User: The target is a GNAT family N-acetyltransferase from a Gemmatimonadota bacterium.

Target sequence: MVRGAVRLEYKMTITIREAKKADIAAVLSMQEDLTSEGAIWGYGPDSAEVWNDRNLDWLFLAIDGCEPVGFIYSEERPYRGECVFPEGSRILEIIELYVRPESRHSGTGWQLVKTVQSKAKAAGFSHMRLYSAAKRFDDILAFYRDCGFTPWYLEMVKPIETE

Starting minibinder sequence: GDDRDEDRTDEERERDRKYNENLREMIEEVRESLDRGAKSDAKIDLHNALVLLVQYEFQGAIIDDDVVEALRRLQRRF

Co-folded model of the target and the binder:
Amino acid sequence: MVRGAVRLEYKMTITIREAKKADIAAVLSMQEDLTSEGAIWGYGPDSAEVWNDRNLDWLFLAIDGCEPVGFIYSEERPYRGECVFPEGSRILEIIELYVRPESRHSGTGWQLVKTVQSKAKAAGFSHMRLYSAAKRFDDILAFYRDCGFTPWYLEMVKPIETE
Amino acid sequence: GDDRDEDRTDEERERDRKYNENLREMIEEVRESLDRGAKSDAKIDLHNALVLLVQYEFQGAIIDDDVVEALRRLQRRF
């Protein structure tokens, strides 16, 4: 399978903006698409009603023209003595990051993360964290390292062939 | 074996009390998230609590048995 093979060079015009309440339908649709991809171990969609209580200030959309093509949602987590954080750190955790497959080769995910990072810095957060169970682990690790994340620990599994 | 928790300093007892409180708060957050259908939050928060449990124990903290058991029960729901 080849991404954008026919057009060797094209411009993606992606804008990142804060979500509004009206955008939740698009977010729910993208969560359904993520579920259908089967890309994450143990992923199941949240109930739609959770968006009634979530802080939309930390929900950003990636827009291509007029079409939503990705989102990032984050929440603050209290510092509880984690060894990788300085005492008293303000920590923002990425809960979910999704980019439609057609937009994954264009830097859209990076733009979403950097937008959240910039807002978090301005708001006084000192660190970001995430947990990922992505099936395409090497790709996801490379992506987050390019965003400036460092892995804290890993759990790894290996099947043993019986034949 | 005998119980070694009687040899802790006052600072260690207070640390351990705080660590147990932190884990209890996270357990309740996971339960609340599951009750409202926020599966992503619940999975992330449980994972973070399990990592903290391991770290606290490596630091020599004594974690209440019911806290460890509650985390294991929550883990089995995923």

Expert: Every structure and effect on binding here is computed, judged from a model of the interface rather than measured.

User: In the binder's third helix, Lys43 hydrogen-bonds to the backbone of target Trp41 and Gly42 and rests against Tyr131. What does p.Lys43Glu do?

Expert: It is predicted to be harmful, so the starting sequence remains the working design. Glutamate only grazes those residues, probably because it cannot donate hydrogen bonds to backbone carbonyls as lysine does. Binder Ala38 gains contact with target Val50, but binder Asp41 loses its salt bridge to target Arg77.

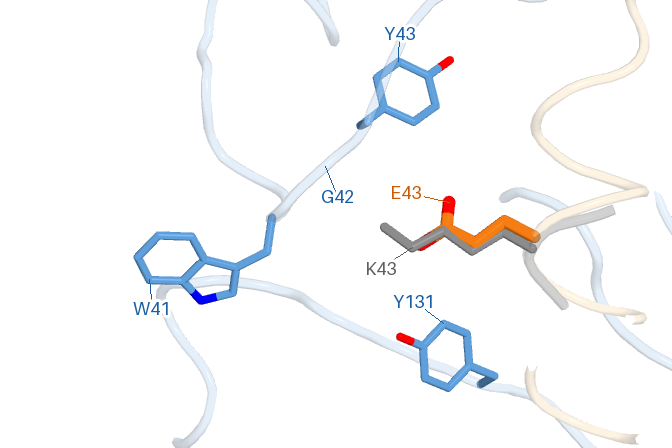
Binder p.Lys43Glu beside target Trp41, Gly42, Tyr43 and Tyr131, with the old side chain gray, the new one orange and target residues blue. Throughout, dashed lines are the polar contacts of just the one model drawn; the text counts only contacts that most of the models share.

User: Further along that helix, Gln55 hydrogen-bonds to the backbone of target Gly81 and Cys83 and lies against Glu82 and Cys83. What about p.Gln55Arg?

Expert: This is predicted to be very harmful, and Gln55 stays. The variant has no reliable modelled placement on the target, so its contacts cannot be read. Plausibly this loop suits a neutral amide, which both donates and accepts hydrogen bonds, better than a longer, charged side chain.

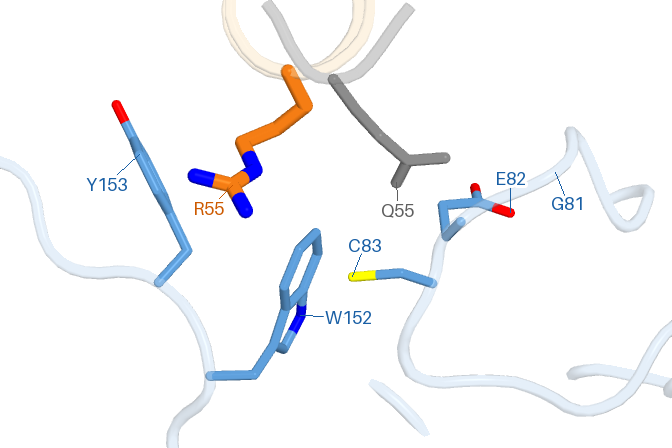
Binder p.Gln55Arg with target Gly81, Glu82, Cys83, Trp152 and Tyr153.

User: Asn22, in the binder's second helix, leans on target Arg80. How does p.Asn22Ala fare?

Expert: It is predicted to be harmless, but without a gain it is not kept. Ala22 hydrogen-bonds to Arg80 through its own backbone, which suggests the asparagine side chain is dispensable.

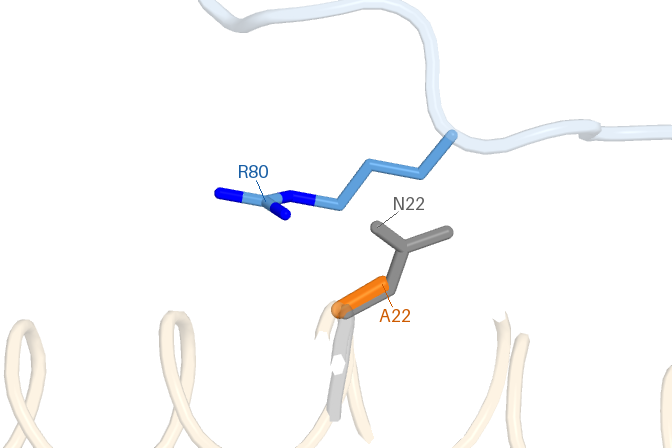
Binder p.Asn22Ala beside target Arg80.

User: Ser40, early in the third helix, hydrogen-bonds to target Asp46 through both side chain and backbone. And p.Ser40Asn?

Expert: The replacement is predicted to be helpful and enters the working design. Asn40 sits against target Tyr43 and hydrogen-bonds to the backbone of Gly44, so the longer amide may fit this loop better.

Its neighbours change too. Binder Ala38 meets target Val50, while binder Gly37 and Lys39 lose backbone hydrogen bonds to target Ser47 and Asp46, respectively. Binder Asp41 is also no longer close to target Asp46, which may ease repulsion.

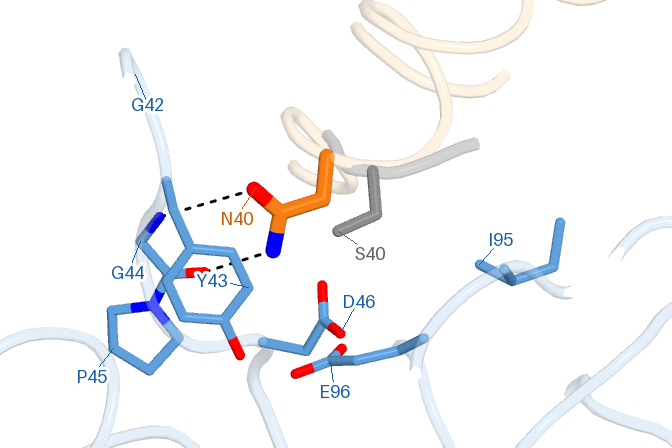
Binder p.Ser40Asn with the target stretch from Gly42 to Asp46, plus Ile95 and Glu96.

User: Asn48, midway along that helix, hydrogen-bonds to target Glu93 and Arg129. What happens with p.Asn48Asp?

Expert: The variant is predicted to be harmful and is set aside. Aspartate forms a salt bridge with Arg129 but puts negative charge next to Glu93. A neutral amide can partner both charges, and the repulsion probably outweighs the new bridge.

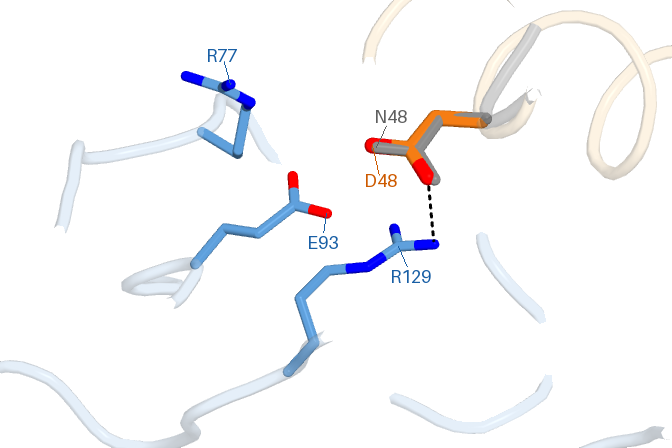
Binder p.Asn48Asp with target Arg77, Glu93 and Arg129.

User: Next door, binder His47 contacts target Tyr131 and Tyr153, hydrogen-bonding to the latter. What does p.His47Tyr change?

Expert: It is predicted to be harmless, and the working design keeps histidine. Tyrosine holds on to Tyr131 but loses Tyr153, suggesting that a ring against Tyr131 may suffice.

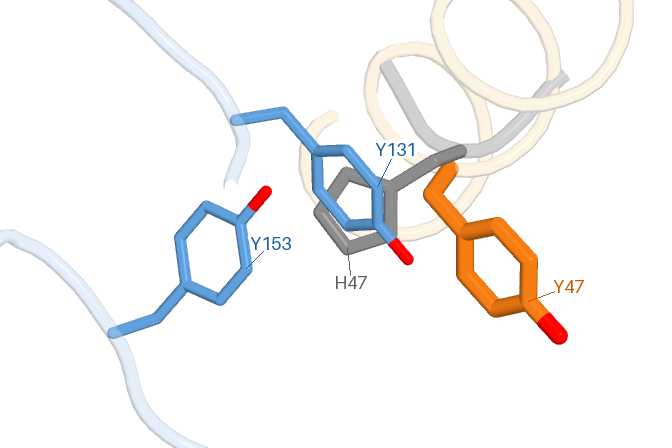
Binder p.His47Tyr beside target Tyr131 and Tyr153.

User: One helical turn on, Val51 nestles against target Trp152 and Tyr153. How about p.Val51Ile?

Expert: This too is predicted to be harmless and is not adopted. Isoleucine touches the same aromatic residues, and its extra carbon seems to add little.

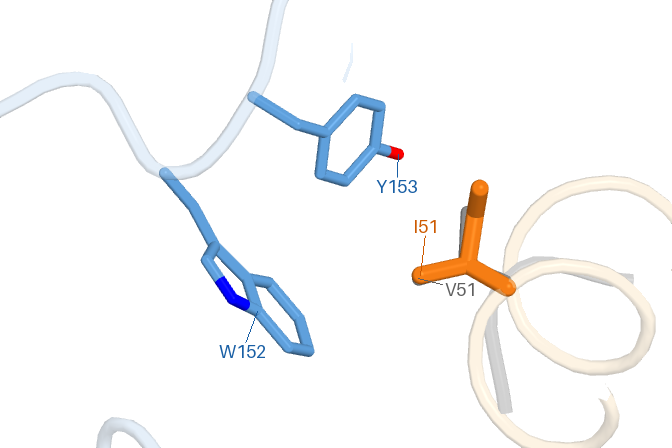
Binder p.Val51Ile with target Trp152 and Tyr153.

User: In the working design, Asp41 of the third helix forms a salt bridge with target Arg54 and lies near the like-charged Glu75. What about p.Asp41Glu?

Expert: It is predicted to be helpful, so Glu41 joins Asn40 in the working design. Glutamate bridges to both Arg54 and Arg77 and contacts target Ile95, although Glu75 remains close. The extra methylene probably gives the same charge a better reach while adding nonpolar contact.

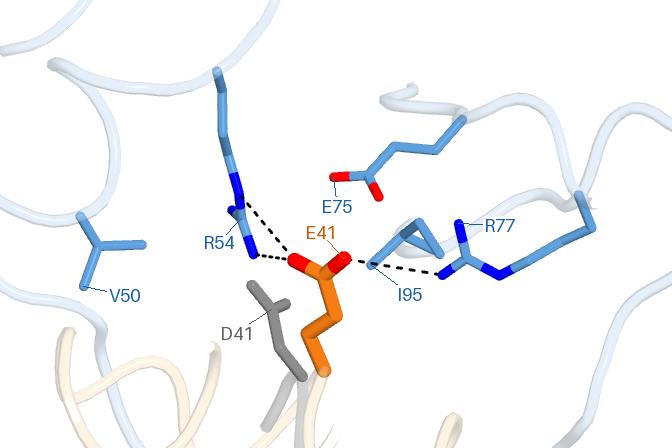
Binder p.Asp41Glu among target Val50, Arg54, Glu75, Arg77 and Ile95.

User: Ser33, in the second helix, has no consistent contact with the target. What follows from p.Ser33Ala?

Expert: The replacement is predicted to be harmless and is left out. Alanine makes no lasting contact either. Binder Glu41 loses its bridge to target Arg77 in this model, which cautions against crediting that bridge alone for glutamate's advantage.

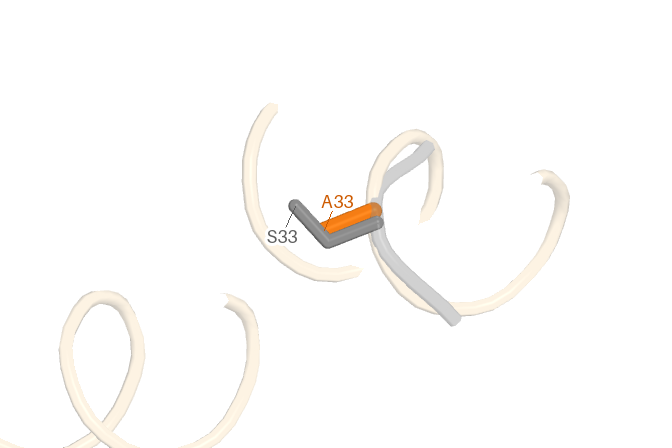
Binder p.Ser33Ala, with no target residue near enough to draw.

User: Binder Glu41 pairs with target Arg54 and Arg77, touches Ile95 and sits near Glu75. How does p.Glu41Tyr do?

Expert: It is predicted to be severely harmful, so glutamate stays. Tyrosine hydrogen-bonds to Glu75 and Arg77 and presses against both of them and Ile95, but the salt bridges are gone. Since aspartate and glutamate each pair with Arg54, the likely problem is lost negative charge, perhaps compounded by the ring's bulk.

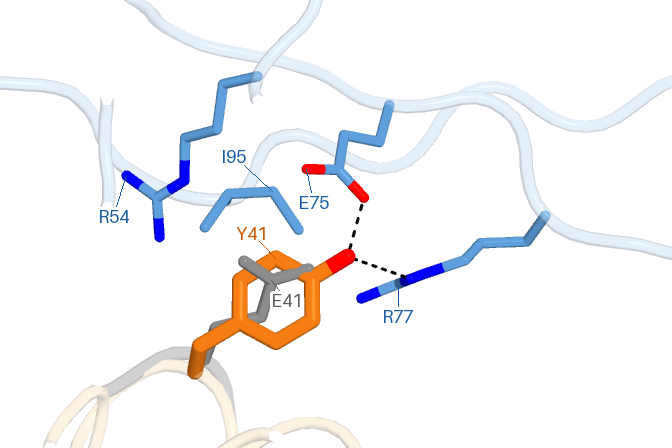
Binder p.Glu41Tyr with target Arg54, Glu75, Arg77 and Ile95.

User: Back at binder Val51, against target Trp152 and Tyr153, what does p.Val51Met do?

Expert: The variant is predicted to be harmless, and valine is retained. Methionine keeps only the Tyr153 contact. Taken with isoleucine, this suggests a patch that accepts nonpolar side chains of different shapes.

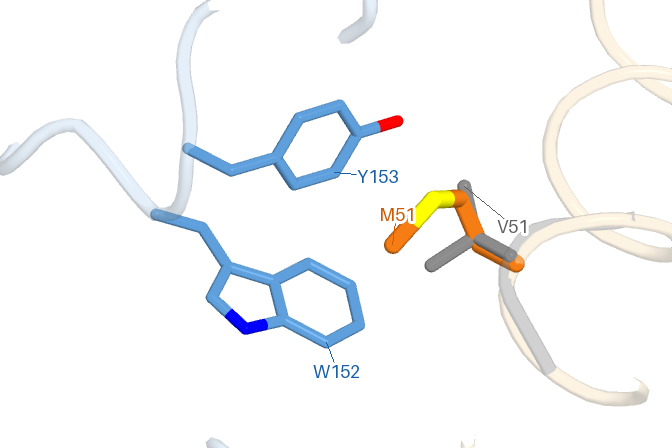
Binder p.Val51Met beside target Trp152 and Tyr153.

User: Asp7, in the binder's first helix, makes no lasting target contact. And p.Asp7Gly?

Expert: It is predicted to be harmless and is not carried forward. Glycine does not engage the target either. It often weakens helices, but no cost shows in the modelled interface.

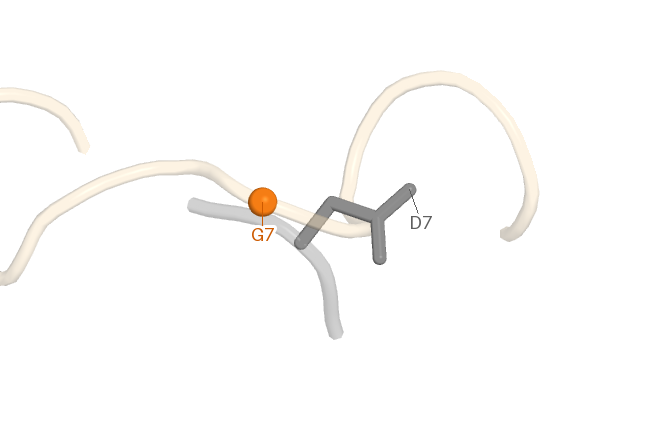
Binder p.Asp7Gly, with no target residue close enough to show.

User: Arg4, in the same helix, also lacks a stable target contact. What about p.Arg4Asp?

Expert: Reversing the charge is predicted to be harmless, and Arg4 stays. Aspartate finds no partner on the target, so this position probably lies outside the interface.

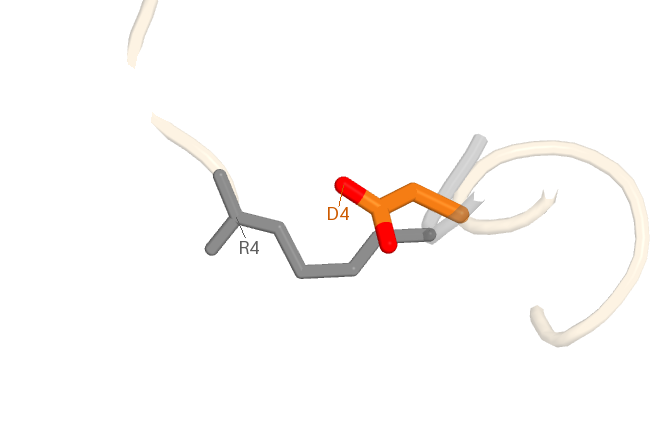
Binder p.Arg4Asp, with no target residue within drawing range.

User: Glu29, in the second helix, forms a salt bridge with target Arg80. How does p.Glu29Asp fare?

Expert: The shorter acid is predicted to be harmless, leaving the working design as it is. Aspartate preserves the bridge, so length seems less important here than at binder position 41.

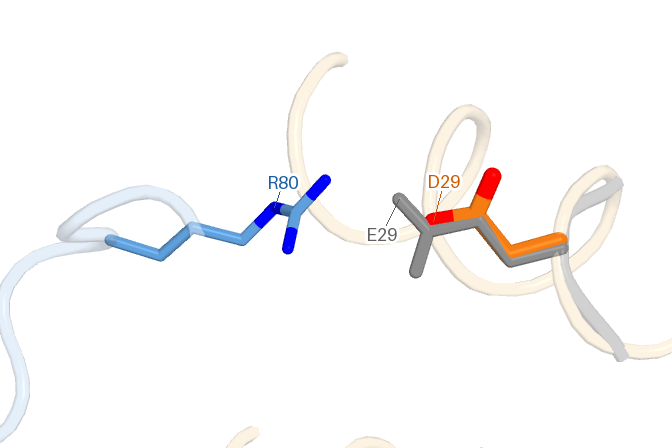
Binder p.Glu29Asp beside target Arg80.

User: Arg36, late in the second helix, rests on target Asp53. What does p.Arg36Lys do?

Expert: It is predicted to be harmless and is not taken up. Lysine only brushes target Val50 and Asp53, which suggests that arginine's contact contributes little.

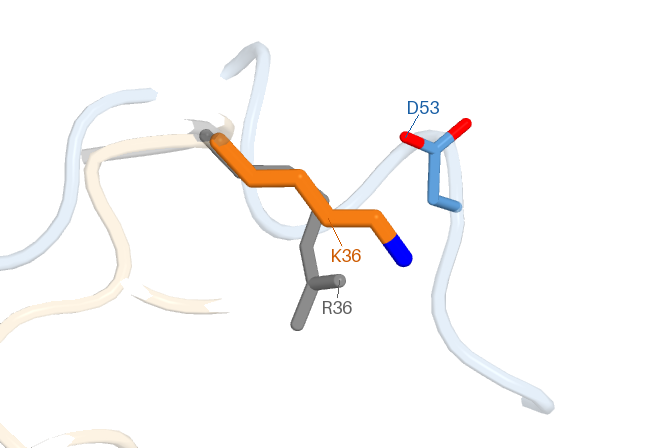
Binder p.Arg36Lys near target Asp53.

User: Which design comes out best, and what does this target want from a binder?

Expert: The best carries p.Ser40Asn and p.Asp41Glu. It is predicted to bind better than the starting design, with a confidently modelled interface.

Final sequence: GDDRDEDRTDEERERDRKYNENLREMIEEVRESLDRGAKNEAKIDLHNALVLLVQYEFQGAIIDDDVVEALRRLQRRF

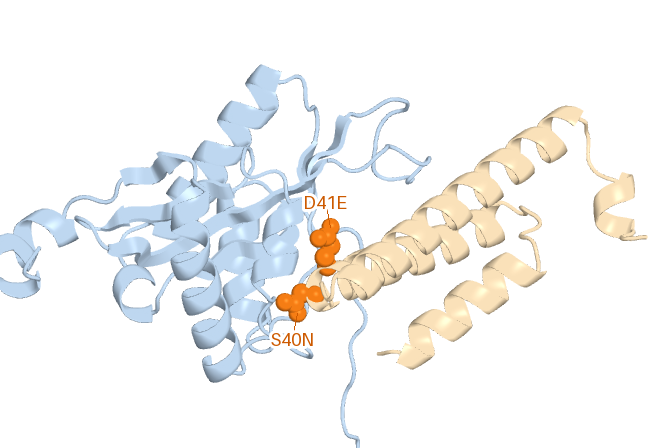
The whole final complex, with the target pale blue, the binder pale orange and the side chains that differ from the start shown as orange spheres.

The predictions favor an interface carried mainly by the binder's third helix. They prefer asparagine at position 40, against the target's Tyr43 and Gly44, and glutamate at 41, reaching target Arg54, Arg77 and Ile95. Neutral amides suit position 48, between target Glu93 and Arg129, and position 55, along the target backbone at Gly81 and Cys83. Lysine is preferred to glutamate at 43, although it has no persistent contact in the final model.

There is more freedom at binder position 47, where histidine or tyrosine lies against target Tyr131, and at 51, where valine, isoleucine or methionine meets target Tyr153. Either acid at 29 pairs with target Arg80, and the replacements at 4, 7, 22, 33 and 36 make little predicted difference. Binder Glu25, Met26, Ile44, Asp45, Leu52 and Tyr56 also contact the target, but no variant tests them.

The predictions argue most strongly against tyrosine at 41 and arginine at 55, and also against glutamate at 43 and aspartate at 48.